Researcher: The target is TonB from Piscirickettsiaceae, possibly a single domain of it. Where does the minibinder sit?

Modeller: Against a helix, an adjacent strand and nearby loops. The structures and binding effects, however plausible, are computed rather than measured.

Researcher: The target sequence is: MAEQINAEALYINKLAHYLATLAQNHYPKRAKRRHQQGEVTLQFTLHPDGYISNLSIVKPAHFESLNEATLNIIRHTMAYQYTPFPKEMRQKPKTIQVPIEYILR

The binder starts as: MTEKEFSKIANEVVKEYEAELKKKGKKISSSQDLFNVGDRIVERAERLGYKRSSVLKHLPKFMKKMDKKLDELDD

Folding the sequences together gives this model.
Amino acid sequence: MAEQINAEALYINKLAHYLATLAQNHYPKRAKRRHQQGEVTLQFTLHPDGYISNLSIVKPAHFESLNEATLNIIRHTMAYQYTPFPKEMRQKPKTIQVPIEYILR
Amino acid sequence: MTEKEFSKIANEVVKEYEAELKKKGKKISSSQDLFNVGDRIVERAERLGYKRSSVLKHLPKFMKKMDKKLDELDD
Repeated sequence: MAEQINAEALYINKLAHYLATLAQNHYPKRAKRRHQQGEVTLQFTLHPDGYISNLSIVKPAHFESLNEATLNIIRHTMAYQYTPFPKEMRQKPKTIQVPIEYILR
Repeated sequence: MTEKEFSKIANEVVKEYEAELKKKGKKISSSQDLFNVGDRIVERAERLGYKRSSVLKHLPKFMKKMDKKLDELDD
């Protein structure tokens, strides 16, 4: 069955959700007060042990504070680490792009 | 990996990165620079035979020190 493909999709979806939560929690206060919104698209490599490498911004937000906050999530808050790949997932490094949205509702 | 072994590698990487930027008239000034430094530290340590898990035990503390220095320059 397609359980390995499902495991990868679930892992990546959980990571994207976690990043979205961290972005809202670390929304720069000045940007929030000034109603500055946007989207930062990151590219990075996930490793089977959870290590994150080769981070870059492939599509920056208009407001630089959002770009810096997003980089700080990976570098500082996550400290280059997420959870290891589950056993059902292919145990090979994978490069992904993740859009991270800063929005006020 | 000991704290001394890590610090030797980390300081060498920072010096080299700073020298590369200085040739372009630049300084370490951004979170991207700090991420790049962290990447290089891990890569060098692995090339020297240290396990990534051992390197990552030391890296966050070192990067927090660099964060503090960067924040102080913004004032």

Every edit is to the binder. What does p.Phe35Ile + p.Asp39Thr + p.Val42Asp do?

Modeller: It ranks lower, with no reliable placement on TonB. All three sit in the binder's second helix: Phe35 lies against target Ser53, Leu55, Ile74, Arg75 and Tyr80, Asp39 hydrogen-bonds to the target's Asn54 backbone, and Val42 touches target Tyr51. Any of the edits could be responsible.

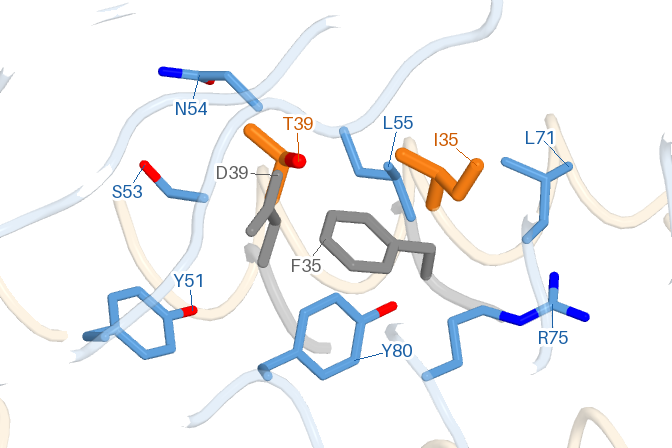
Edits p.Phe35Ile + p.Asp39Thr near target Tyr51, Asn54, Leu55 and Tyr80, with old side chains gray, new ones orange and target residues blue. In every panel, a dashed line is a polar contact in that particular model; a bond that most other predictions lack is treated as absent in the text.

Researcher: And p.Phe35His alone?

Modeller: That is predicted to bind worse, and its position is uncertain. Histidine keeps a ring but is smaller and more polar, probably a poor match for the greasy patch around target Leu55 and Ile74.

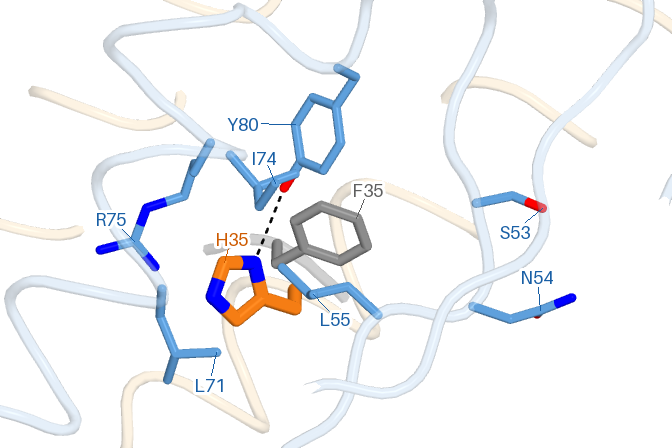
Edit p.Phe35His beside target Leu55, Ile74, Arg75 and Tyr80.

Researcher: What about p.Arg52Phe, in the third helix?

Modeller: A predicted loss, without a dependable pose. Binder Arg52 rests on target Tyr51 and forms a salt bridge with target Asp49. Phenylalanine cannot supply that charge pairing, which may be why.

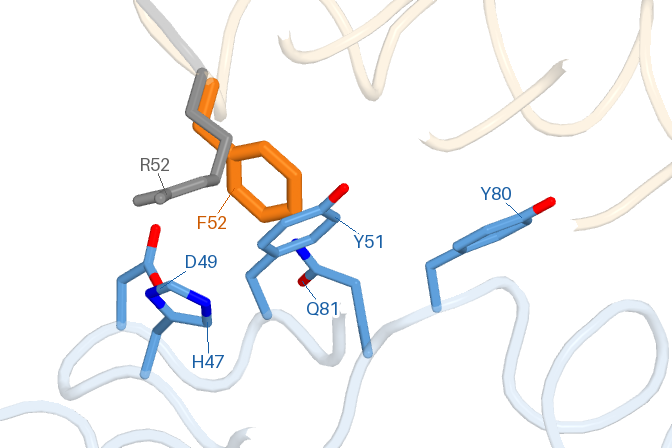
Edit p.Arg52Phe, overlaid on the earlier pose, near target Asp49 and Tyr51.

Researcher: How does p.Pro60Lys fare?

Modeller: It ranks far higher and becomes the parent sequence, the design later edits build on. The contacts don't explain this: proline touches target Ala79, lysine finds no lasting partner, and binder Leu56 loses target Gln81. Proline disrupts helical hydrogen bonding, so replacing it may steady the third helix.

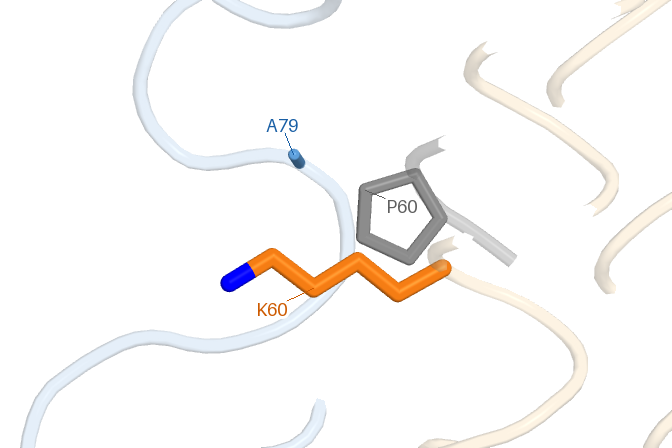
Edit p.Pro60Lys near target Ala79.

Researcher: What happens with p.Asp39Glu + p.Arg52Ala + p.Asp67Ile?

Modeller: A large predicted loss, with no convincing complex. The mutant gives up the salt bridges from binder Arg52 to target Asp49 and binder Asp67 to target Arg75, while lengthening the side chain that bonds to target Asn54. Their effects can't be separated.

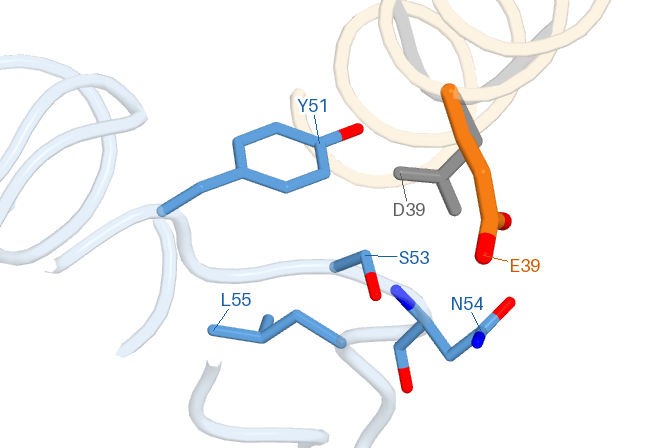
Edit p.Asp39Glu, overlaid on the earlier pose, near target Ser53 and Asn54.

Researcher: And p.Phe35His + p.Leu56Gln + p.Met63Ser?

Modeller: The modelled interaction gets much weaker, and the pose is unresolved. Besides replacing the phenylalanine, this makes two more binder residues polar: Leu56, which leans on target Tyr51, and Met63, which grazes target Tyr80. Too little hydrophobic surface may remain.

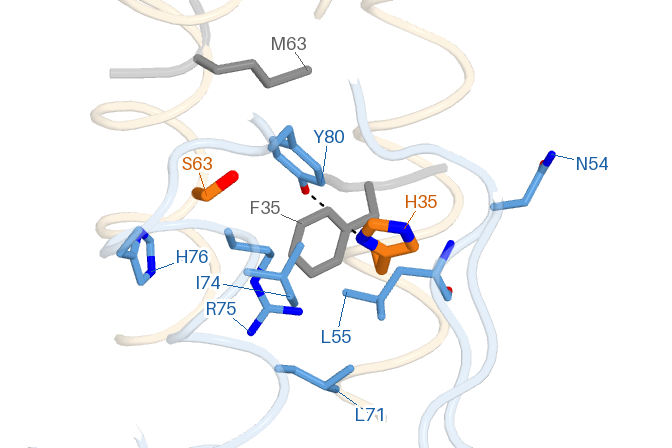
Edits p.Phe35His + p.Met63Ser near target Leu55, Ile74 and Tyr80.

Researcher: What does p.Phe35Leu do?

Modeller: It ranks lower. Leucine keeps the contacts with target Leu55, Arg75 and Tyr80 but trades Ile74 for Leu71. Hydrophobicity alone seems insufficient; the broad phenyl ring probably fills this patch better.

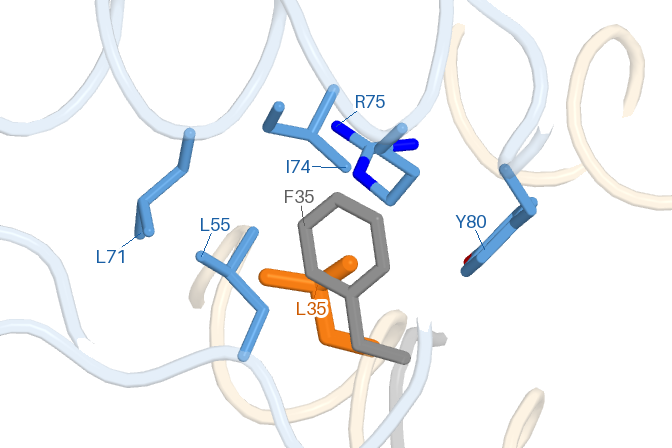
Edit p.Phe35Leu among target Leu55, Leu71, Ile74, Arg75 and Tyr80.

Researcher: And p.Gln32Leu, in the second helix?

Modeller: It is predicted to bind worse. Glutamine hydrogen-bonds to the target's Leu55 backbone and touches its Ser56, whereas leucine meets target Leu71. Binder Ser31 now bonds to target Arg75 through backbone instead, and binder Asp39 gains a bond to target Tyr51. These apparently don't replace the glutamine's grip on the backbone.

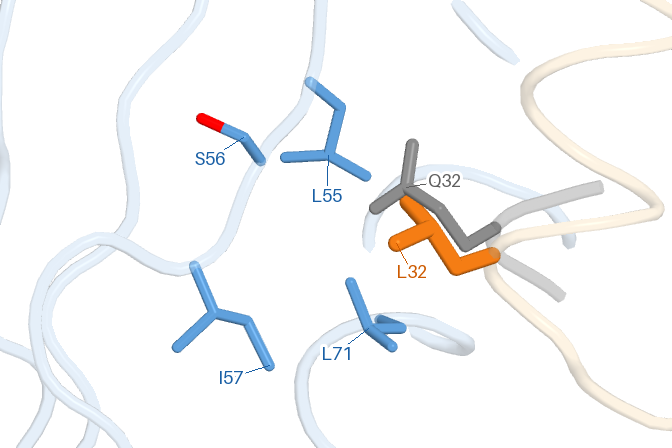
Edit p.Gln32Leu near target Leu55, Ser56 and Leu71.

Researcher: How about p.Phe35Tyr + p.Arg52Glu + p.Leu70Ala?

Modeller: It ranks far lower and has no trustworthy pose. Tyrosine brings a hydroxyl to the hydrophobic patch, glutamate could repel target Asp49, and alanine shortens a side chain that brushes target Arg75. No single cause is isolated.

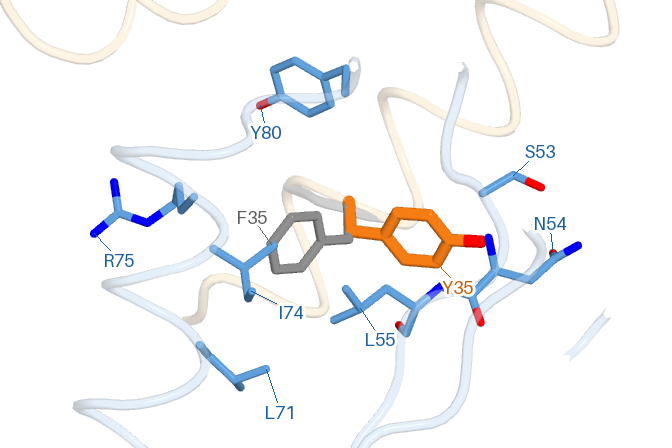
Edit p.Phe35Tyr, overlaid on the earlier pose, near target Leu55, Ile74 and Tyr80.

Researcher: And p.Phe35Leu + p.Asp39Tyr + p.Arg52Tyr?

Modeller: A predicted loss, and the binder docks elsewhere. Its Leu35 meets target Ala9, Ile12 and Ile96. Its Tyr39 lies against target Ile12, Ala16, Val98 and Pro99 and bonds to the Gln97 backbone, while its Tyr52 bonds to target Asn13 and the Lys14 backbone. These new contacts evidently don't make up for the original ones.

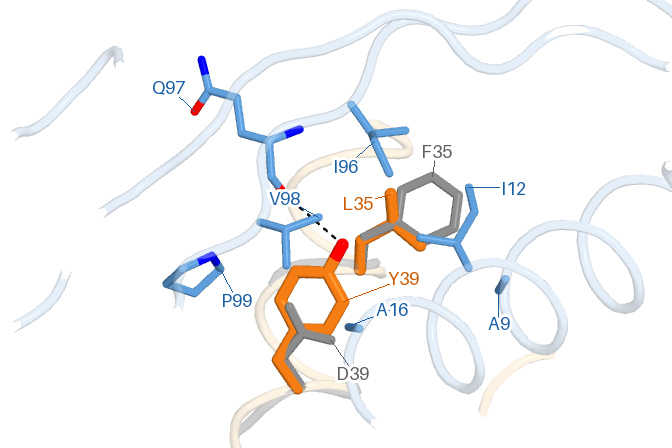
Edits p.Asp39Tyr + p.Phe35Leu near target Ile12, Ile96 and Val98, with the old binder overlaid on the new pose.

Researcher: What comes of p.Gln32Lys + p.Arg52Asn + p.Leu59Arg?

Modeller: It is predicted to bind much worse, with no clear docking position. It replaces the glutamine bonded to target Leu55, removes the charge paired with target Asp49, and puts a charge where leucine rests on target Tyr80. Each could contribute.

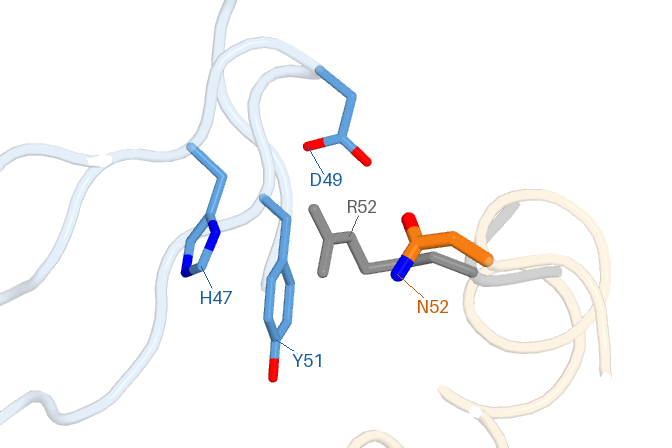
Edit p.Arg52Asn, overlaid on the earlier pose, near target Asp49 and Tyr51.

Researcher: And p.Asp39His?

Modeller: It ranks about the same, so the parent sequence stays. Histidine still touches target Ser53 but drops the bond to the Asn54 backbone. Binder Ser31 also loses its bond to target Arg75, and binder Phe35 its contact with target Ile74. The Asn54 bond therefore looks dispensable.

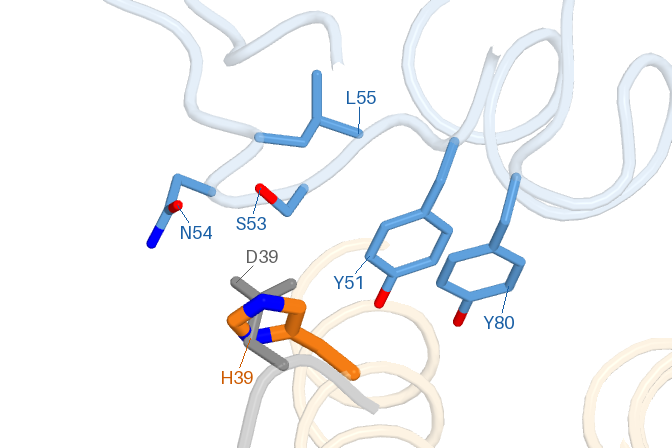
Edit p.Asp39His near target Tyr51, Ser53 and Asn54.

Researcher: What about p.Asp67Asn, in the third helix?

Modeller: The modelled interaction gets stronger, and this becomes the parent sequence. The salt bridge to target Arg75 gives way to hydrogen bonds with its side chain and backbone, plus contact with target His76. Unlike aspartate, an amide can donate to a backbone carbonyl, which may explain the gain. Binder Phe35 and Leu70 pick up target Ala79 and Arg75 respectively, though binder Ser31 loses its bond to target Asn72.

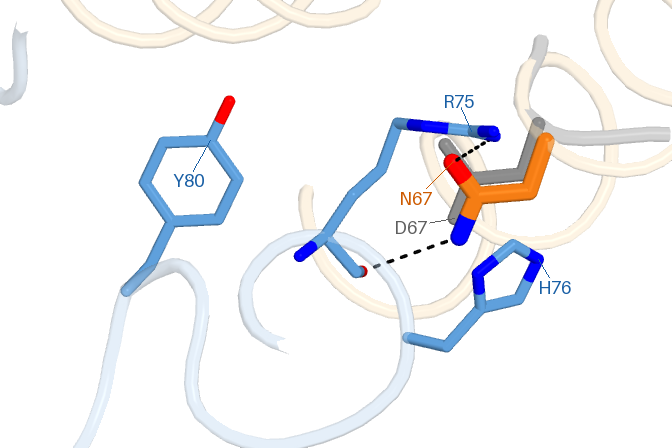
Edit p.Asp67Asn beside target Arg75, His76 and Tyr80.

Researcher: And p.Phe6Met + p.Gly38Ala + p.Lys51Ser?

Modeller: A predicted gain, and all three join the parent sequence. Binder positions 6, in the first helix, and 51, in a loop, have no persistent target contact before or after. In the second helix, Gly38 only skims target Tyr80; alanine settles against it and bonds through its own backbone to target Tyr51. Binder Phe35 also gains contact with target Tyr80. The added methyl may improve packing and helix stability, but its share is unknown.

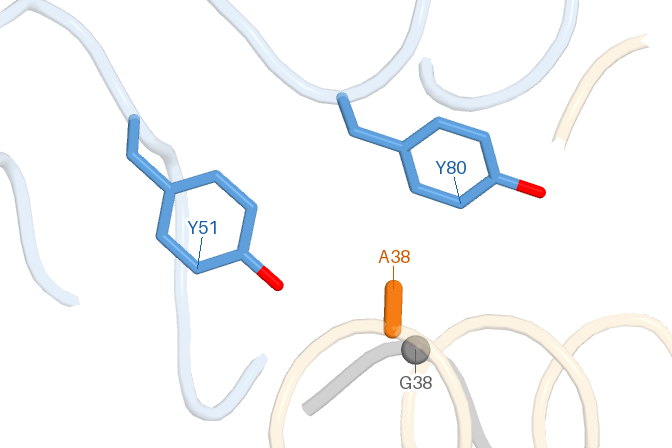
Edit p.Gly38Ala beside target Tyr51 and Tyr80.

Researcher: How does p.Leu73Ala compare?

Modeller: The ranking is essentially unchanged, and the edit isn't kept. Neither side chain at this third-helix position holds a contact with TonB.

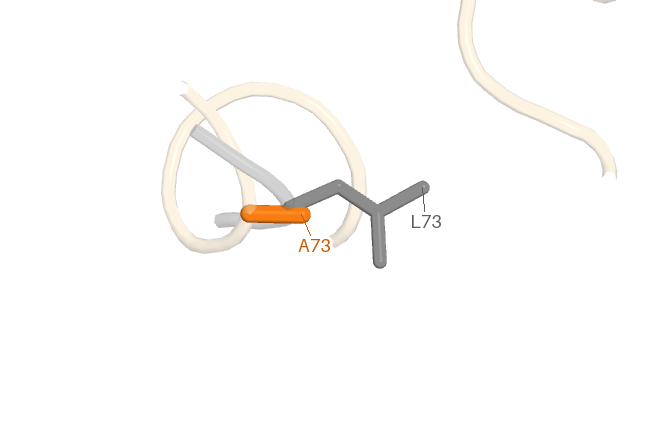
Edit p.Leu73Ala, with no target residue close enough to draw.

Researcher: And p.Asn67Glu?

Modeller: It ranks far lower. Asparagine by now also bonds to target Tyr80. Glutamate keeps that bond and still touches target Arg75, but loses the hydrogen bonds to that arginine and the contact with target His76. Like aspartate it lacks a side-chain donor, and its extra length may worsen the fit.

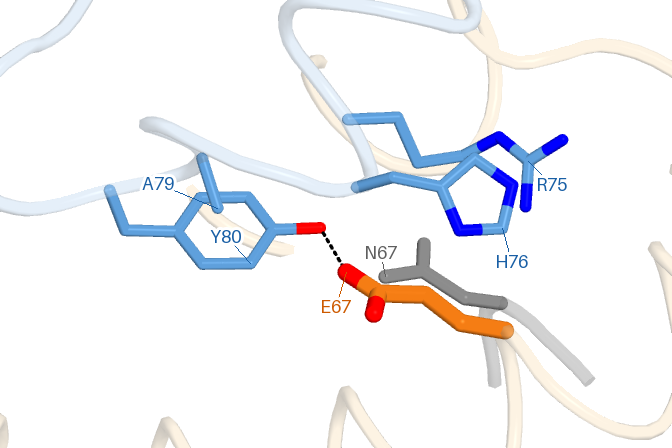
Edit p.Asn67Glu beside target Arg75, His76 and Tyr80.

Researcher: What about p.Asp39Arg + p.Arg52Lys + p.Asn67Glu?

Modeller: A large predicted loss, with no credible pose. The glutamate is costly even alone, so this says little about arginine replacing the aspartate bonded to target Tyr51 and Asn54, or about lysine as a partner for target Asp49.

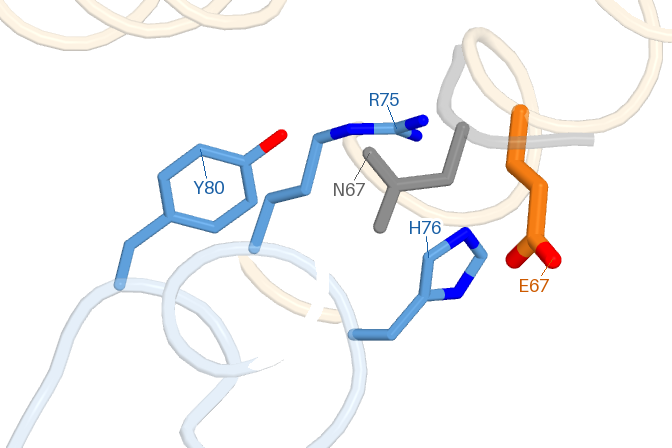
Edit p.Asn67Glu, overlaid on the earlier pose, near target Arg75, His76 and Tyr80.

Researcher: And p.Val37Ile + p.Arg44Lys + p.Val55Ile?

Modeller: It is predicted to bind better, and all three are kept. These second- and third-helix positions make no sustained contact with TonB before or after, so direct contacts offer no explanation. Better packing within the binder is one possibility.

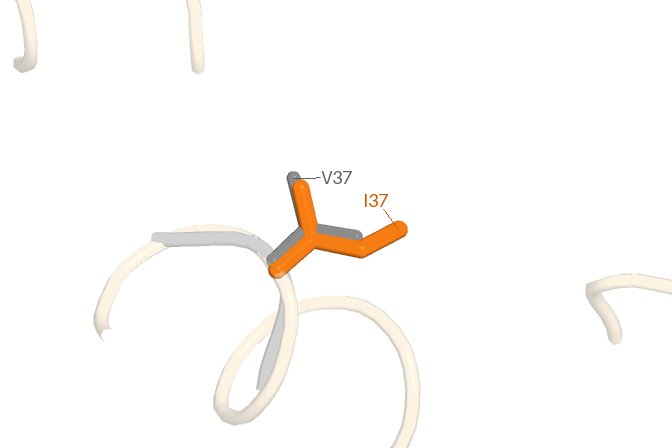
Edit p.Val37Ile, with no target residue close enough to draw.

Researcher: Which design is best overall?

Modeller: That last mutant, which ranks far higher than the start and has a confidently predicted interface. It carries p.Phe6Met + p.Val37Ile + p.Gly38Ala + p.Arg44Lys + p.Lys51Ser + p.Val55Ile + p.Pro60Lys + p.Asp67Asn.

Its sequence is: MTEKEMSKIANEVVKEYEAELKKKGKKISSSQDLFNIADRIVEKAERLGYSRSSILKHLKKFMKKMNKKLDELDD

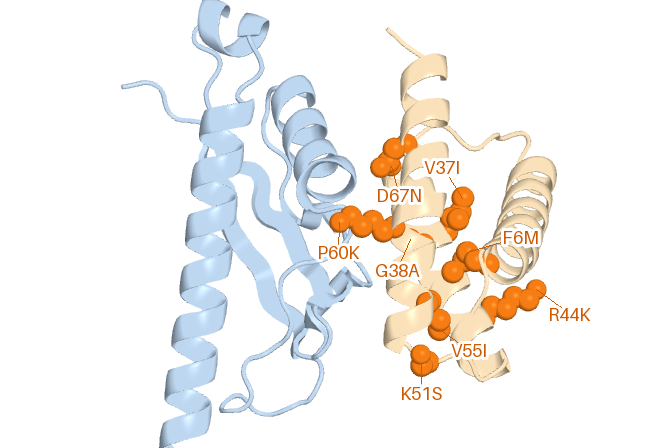
The final complex, with the target pale blue, the binder pale orange and side chains that differ from the start as orange spheres.

Researcher: So what does this target want from a binder?

Modeller: The predictions favor phenylalanine at binder position 35, covering target Leu55, Leu71, Ile74, Arg75 and Tyr80. Around it they favor Gln32 bonding to the target's Leu55 backbone, Arg52 pairing with target Asp49, and the short neutral amide of Asn67 bonding to target Arg75 and Tyr80. Binder Ala38, Val42, Leu56, Leu59 and Met63 give nonpolar cover to target Tyr51 and Tyr80, though none is tested alone. Binder position 39 tolerates histidine as well as aspartate.

On the binder, the predictions argue against smaller or more polar replacements for Phe35, hydrophobic replacements for Gln32 or Arg52, proline at 60, and an acid at 67, even with the target's arginine next to it.